# A Nanobody Against a PqqD Family Protein

An aspartate sits in the loop between a strand and a helix of our target, a PqqD family protein from Myxococcota. Around it, acidic side chains mix with hydrophobic patches. What should a nanobody offer such a surface?

Target sequence: MSVRVSPRVYARAFGDEIVLLDFGVGEYFGLDPIGAEIWRRLEAGETLARIADSLVERYEVTREVALGDIVALVDEMRDKGLLEGPTH

Starting nanobody: QVQLVETGGGLVQAGGSLRLSCAASGNFFILPRFGWYRQAPGKQRELVAAIRLRGLTGYADSVQGRFTISRDNAKNAVYLQMNSLTPEDTAVYFCNASVSHLYWMPDDGEYWGQGTQVTVSS

A model of the two together, with the target as the first chain:
Amino acid sequence: MSVRVSPRVYARAFGDEIVLLDFGVGEYFGLDPIGAEIWRRLEAGETLARIADSLVERYEVTREVALGDIVALVDEMRDKGLLEGPTH
Amino acid sequence: QVQLVETGGGLVQAGGSLRLSCAASGNFFILPRFGWYRQAPGKQRELVAAIRLRGLTGYADSVQGRFTISRDNAKNAVYLQMNSLTPEDTAVYFCNASVSHLYWMPDDGEYWGQGTQVTVSS
């Protein structure tokens, strides 16, 4: 099941990184270049599995490594209220 | 509390290579994220490369294809292999580690090394 970006969260590019602004709680967060790529694909509606497949095509990484790191990042994003939708 | 120590900096001619190392101590768990940042004289500190818990990496455009970040979880260490160096790579390089998968948060624990100088002569 896919997750969705919270409608109160806005992203602004800073070079190869992005800053996420959460207007609901008045907080902001940073993402390095690969985190920014993951966020952009989540905004586009891609599933975690598809994001992992895309990263494997672009980088020297196994699917298991990519998916594991994506899940860990997404779990923290959900804990901070940046994403909506069911998982566990 | 985590302490980070960088090694491997120095003087190298353009076109050369260096390998930076950073060892983390004072923690018993594998850190979710390491990064390398650099700061040239008169410039703001910039991200060079980051690596996540399981090995997924990201790079600044200026170093893509020339630098490789890696980690050794058993040693709680992170490395930066720098190839095809140019004078524009001259900077102090800082190791960074976070207890969070997001690299900046209001209550996030983030740790920095003291930096190691890299100087690339033409």

All structures and binding changes here are computed, and none is confirmed by measurement. Numbering runs sequentially along each chain, without an antibody scheme.

That aspartate, the target's D32, starts out salt-bridged to the binder's R33 in CDR1 and R52 in CDR2. Mutations are always in the binder, and each candidate is compared with the parent sequence, the best design so far.

## L53→R, T57→V, G58→S, Y59→F

Q: Is this CDR2 candidate predicted to bind worse?

A: Yes, worse. The original residues only graze the target's D69, I34 and P33. The candidate has no reliable pose, and those faint contacts do not explain why.

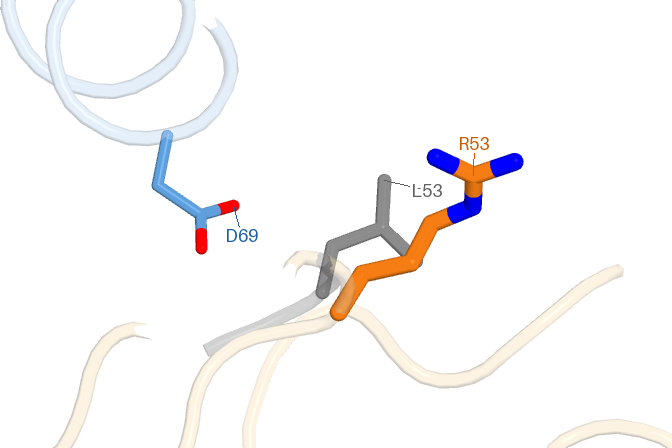
L53→R overlaid on the parent's pose near target D69, with the old side chain gray, the new one orange and the target blue. In every panel, a dashed line is a polar contact in that particular model; a bond that most other predictions lack is treated as absent in the text.

## H101→Y

Q: With only H101→Y in CDR3, would predicted binding stay the same?

A: No, it would decrease. The histidine rests on the target's helical A72 and L73, its backbone hydrogen-bonded to E76. The tyrosine version cannot be placed with confidence, so the cause is unclear.

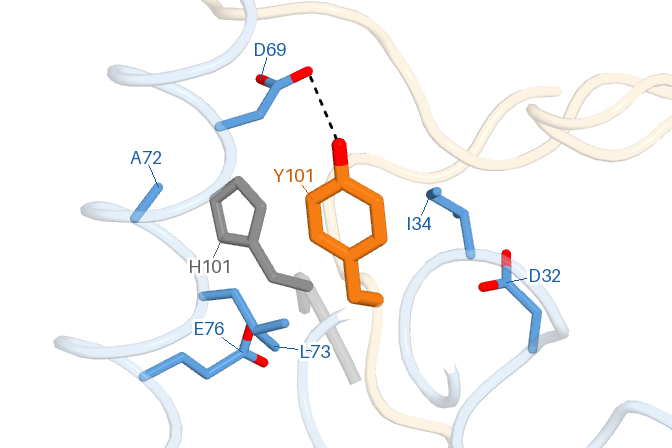
H101→Y with target D69, A72, L73 and E76.

## Y103→R

Q: What is the predicted verdict on Y103→R in CDR3: tighter, looser or the same?

A: Looser. The tyrosine hydrogen-bonds to the target's E17, lies along G30, L31 and D32, and pairs backbones with G30. Arginine might seem suited to these acids, but no dependable pose emerges. Perhaps its long, charged chain fits poorly beside the strand.

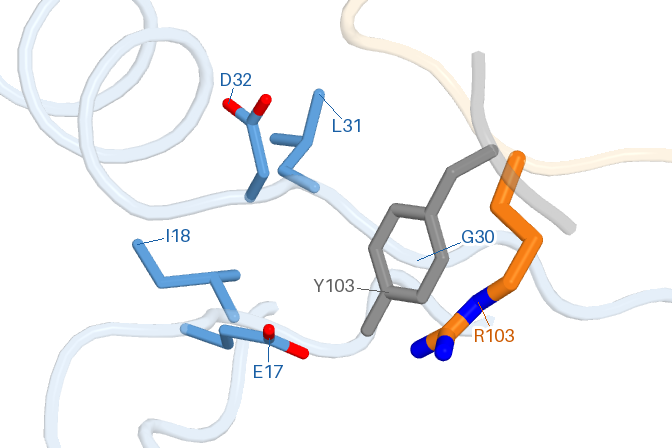
Y103→R with target E17, G30, L31 and D32.

## G58→Y, S100→G, H101→Y, M105→F

Q: Should we expect this candidate to bind worse?

A: No, far better, and it becomes the parent sequence. In CDR2, Y58 covers the target's P33 and I34, where glycine hardly reached. In CDR3, F105 keeps methionine's contact with target F29, gives up K80, and packs and pairs backbones with Y28. G100 loses serine's hydrogen bond to target E76, while Y101 keeps its backbone bond there and lies on D69 and A72.

The binder's R52 and R54 also gain salt bridges to target D69. No single mutation can claim the credit, and H101→Y, unfavorable alone, evidently depends on its company.

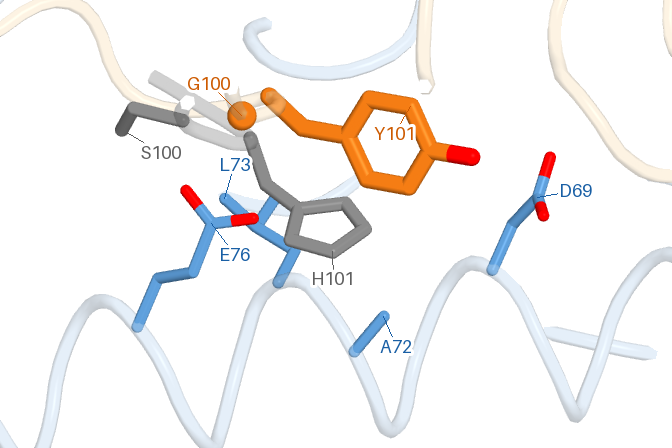
H101→Y and S100→G with target D69, A72, L73 and E76.

## R52→P

Q: If R52→P were the only difference, would computed binding hold steady?

A: No, it would fall sharply. The arginine bridges the target's D32 and D69 and leans on I34. Proline leaves the pose uncertain, plausibly because it removes the charge and constrains the CDR2 backbone.

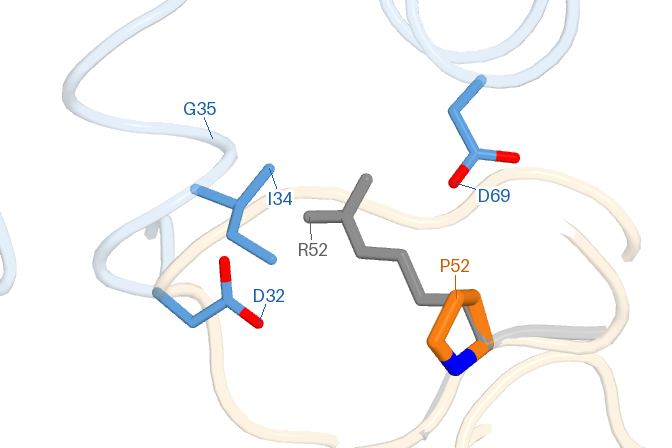
R52→P overlaid on the parent's pose near target D32, I34 and D69.

## L56→S

Q: Tighter, looser or the same: what is predicted for L56→S in CDR2?

A: Much looser. The leucine nestles against the target's I34, Y59 and V61. Serine yields no convincing pose and is probably too small and polar for that patch.

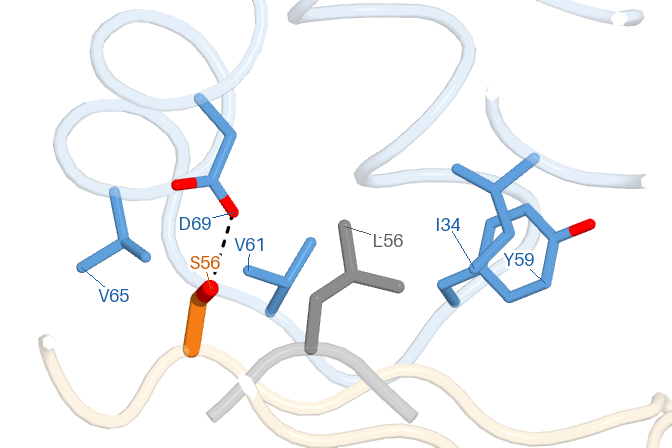
L56→S with target I34, Y59 and V61.

## Y103→V

Q: Is the Y103→V candidate expected to bind worse?

A: No, better, and it is the new parent sequence. By now the tyrosine's contacts have narrowed to the target's G30. Valine gives up the packing but keeps the backbone hydrogen bond. Its preference for strand conformations may support that pairing.

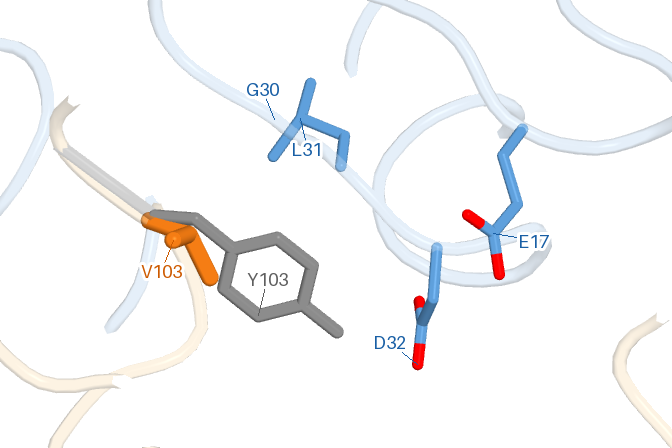
Y103→V with target E17, G30, L31 and D32.

## R54→S, G100→L, L102→F, V103→T

Q: Would these mutations leave predicted binding unchanged?

A: No, it would drop steeply, with no trustworthy pose. Serine cannot replace R54's salt bridge to target D69. The parent's L102 fills a hydrophobic pocket lined by the target's F29, L31, M77 and L82, which phenylalanine may overcrowd. Positions 100 and 103 change too, so blame cannot be assigned.

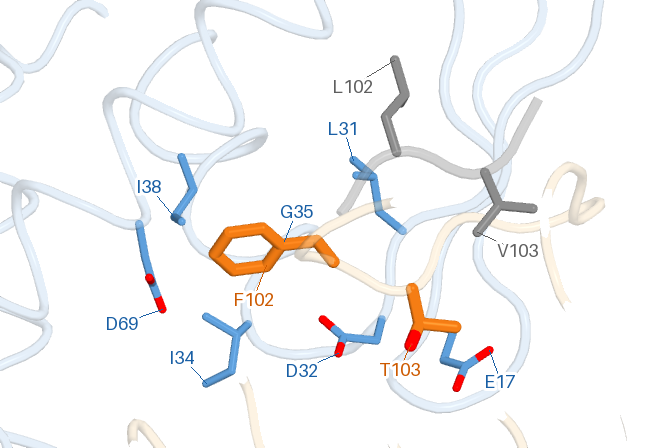
L102→F and V103→T overlaid on the parent's pose, with target L31, D32 and I34.

## R54→G

Q: What is the computed verdict on R54→G in CDR2: tighter, looser or the same?

A: Far looser. Arginine lies across the target's V65 and G68 and pairs with D69, whereas glycine merely brushes V65. The binder's F105 also loses its backbone bond to target Y28. Both reach and positive charge appear to matter at position 54.

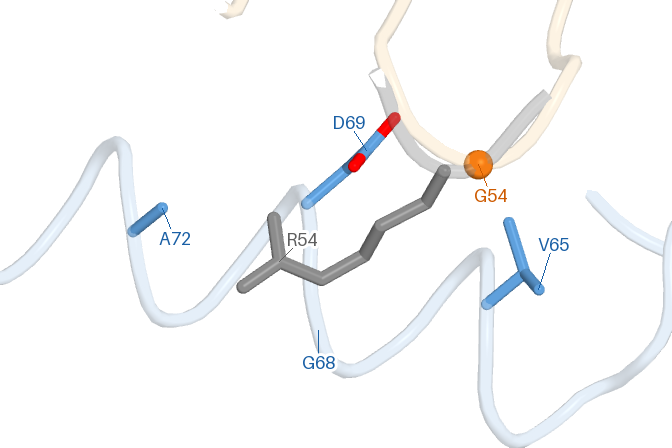
R54→G with target V65, G68 and D69.

## P32→K, R54→I, T57→I, W104→D

Q: Is this candidate predicted to bind worse?

A: Yes, much worse. The binder's K32 gains a salt bridge to target E76, and D104 gains one to K80, though close to the like-charged E27. I57 hardly touches the target. I54 keeps the packing on target V65 and G68 but cannot salt-bridge D69, a plausible cost given R54→G.

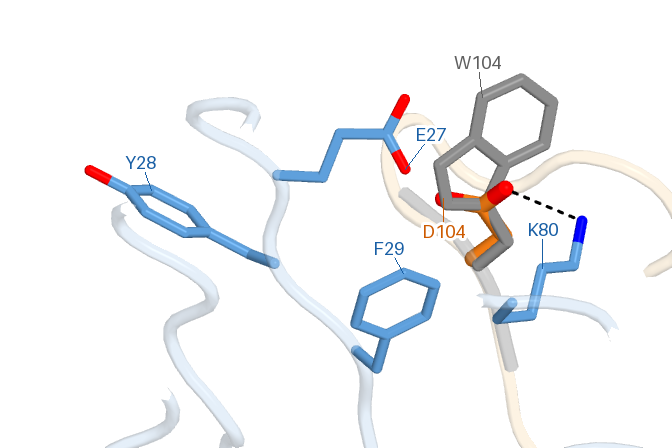
W104→D with target E27, F29 and K80.

## R52→H, L56→I, Y101→F, L102→P

Q: With these differences alone, would modelled binding remain the same?

A: No, it would decrease greatly, and the pose is unresolved. Histidine is shorter than arginine and mostly neutral, a poor substitute between the target's D32 and D69. Proline removes the pocket-filling leucine and the backbone NH available to target E76. Either could hurt, and the milder swaps are untested alone.

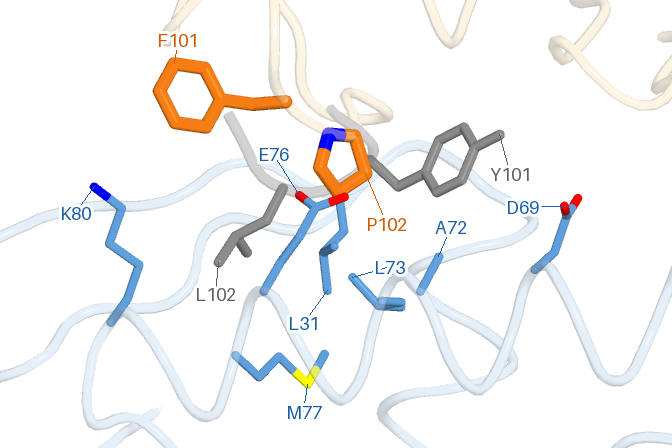
L102→P and Y101→F overlaid on the parent's pose near target L31, L73, E76 and M77.

## Y58→L

Q: Does the prediction for Y58→L say tighter, looser or the same?

A: Much looser. Leucine still touches the target's P33 and I34 but lacks tyrosine's hydrogen bond to D16. The hydroxyl, the broad ring or both seem to supply more than a generic hydrophobic group can.

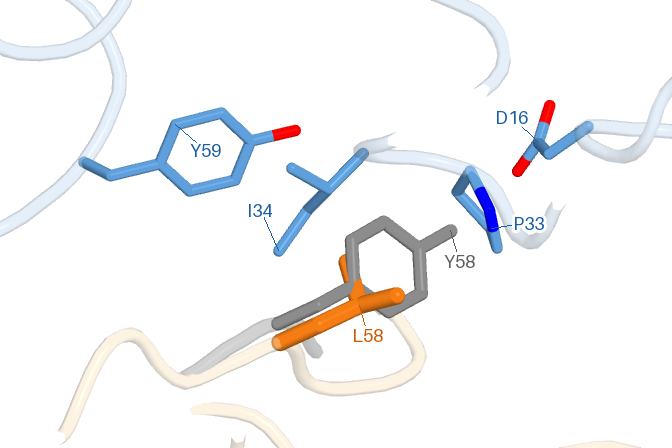
Y58→L with target D16, P33 and I34.

## R33→Y, A50→L, L56→I, G100→S

Q: Do we expect worse binding from this candidate?

A: Yes, far worse. Y33 and L50 pack against the target's D32, but R33's salt bridge is gone. I56 touches more target residues than leucine, and S100 regains the hydrogen bond to E76. Meanwhile, the binder's W104 leaves target E27 and F29, and F105 loses its backbone bond to Y28. The added contacts apparently cannot offset the losses.

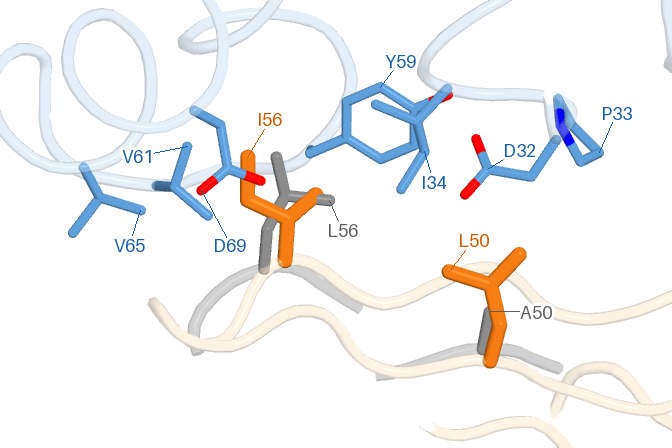
L56→I and A50→L with target D32, I34, Y59 and V61.

## L56→M, G100→K, Y101→F, V103→F

Q: Would predicted binding stay level with these mutations?

A: No, it would fall a long way, with no credible pose. Lysine and phenylalanine add bulk where the parent has small residues facing the target's E76 and G30. Crowding is possible, but the changes against target I34 and A72, at binder positions 56 and 101, could also contribute.

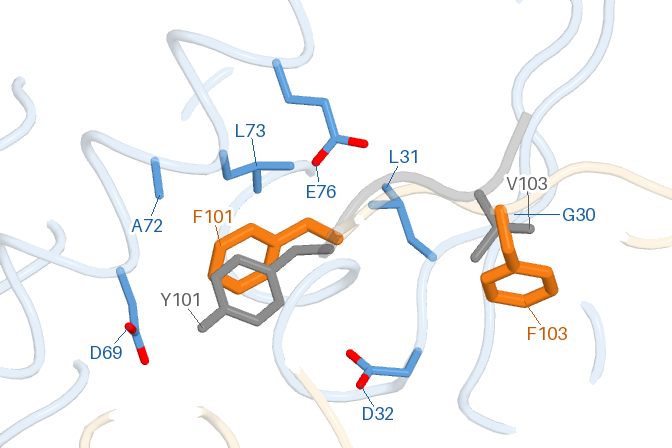
Y101→F and V103→F with target G30, L31, A72 and E76.

## W104→D

Q: What is the predicted verdict on W104→D alone: tighter, looser or the same?

A: About the same, so the parent sequence stays. Tryptophan lies on the target's E27 and F29. Aspartate keeps touching F29, and its salt bridge to K80 may balance repulsion from E27. This suggests that the earlier candidate containing it suffered from its other mutations.

The binder's Y58 also loses its bond to target D16 here, so that bond alone may not explain Y58→L.

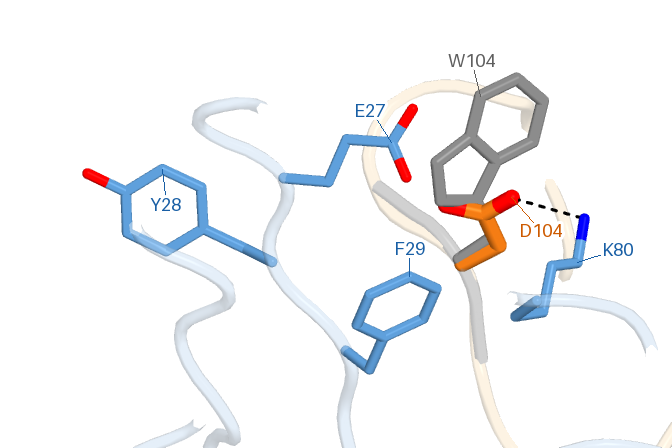
W104→D with target E27, Y28, F29 and K80.

## R52→T, G100→Y, Y101→T, V103→L

Q: Is this candidate computed to bind worse?

A: Yes, far worse, and the pose shifts. Y100 hydrogen-bonds to the target's K80 and T101 to E76, while L103 packs on F29, L31 and E76. But T52 offers only a hydrogen bond and packing at D69 in place of arginine's salt bridges, and L103 loses the backbone pairing with G30. Those losses plausibly outweigh the gains.

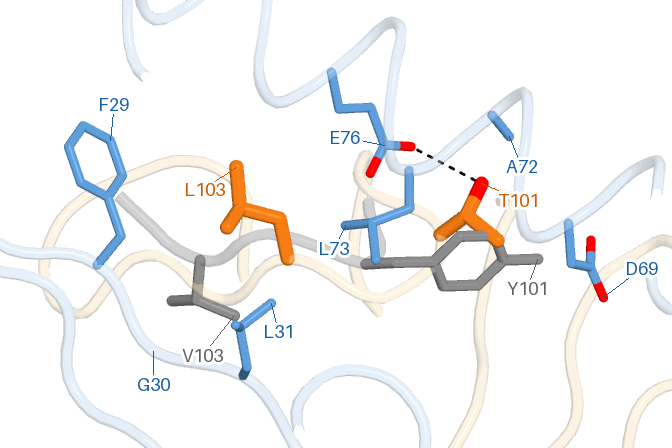
Y101→T and V103→L with target F29, G30, L31 and E76.

## What this target wants

The best design carries G58→Y, S100→G, H101→Y, Y103→V and M105→F. It is predicted to bind far better than the start, with a confidently modelled interface.

Final nanobody: QVQLVETGGGLVQAGGSLRLSCAASGNFFILPRFGWYRQAPGKQRELVAAIRLRGLTYYADSVQGRFTISRDNAKNAVYLQMNSLTPEDTAVYFCNASVGYLVWFPDDGEYWGQGTQVTVSS

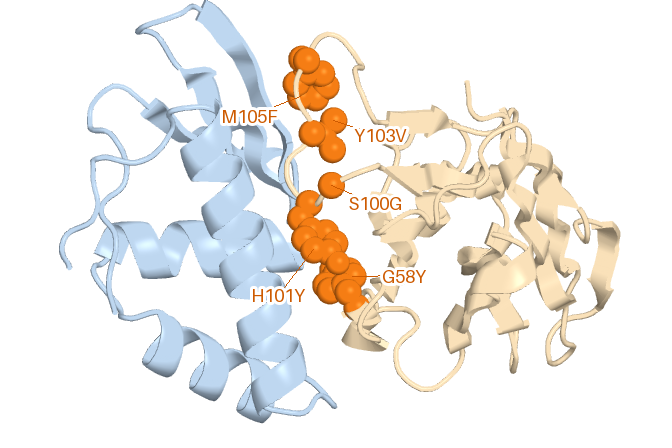
The final complex, target pale blue and binder pale orange, with side chains changed from the start as orange spheres.

The predictions favor arginines at binder positions 33, 52 and 54, facing the target's D32 and D69, with the clearest evidence for 52 and 54. They favor leucine at 56 against target I34 and V61, and tyrosine at 58 over P33 and I34.

In CDR3, they favor compact V103 and aromatic F105 pairing backbones with the target's G30 and Y28. L102 fills the hydrophobic pocket, with G100 and Y101 beside the helix, although the evidence for these residues and F105 comes from combined changes. Position 104 tolerates tryptophan or aspartate.

Avoid removing the arginines, making position 56 small and polar, or putting a long side chain at 103. In these predictions, extra contacts do not make up for losing the central salt bridges and strand pairing.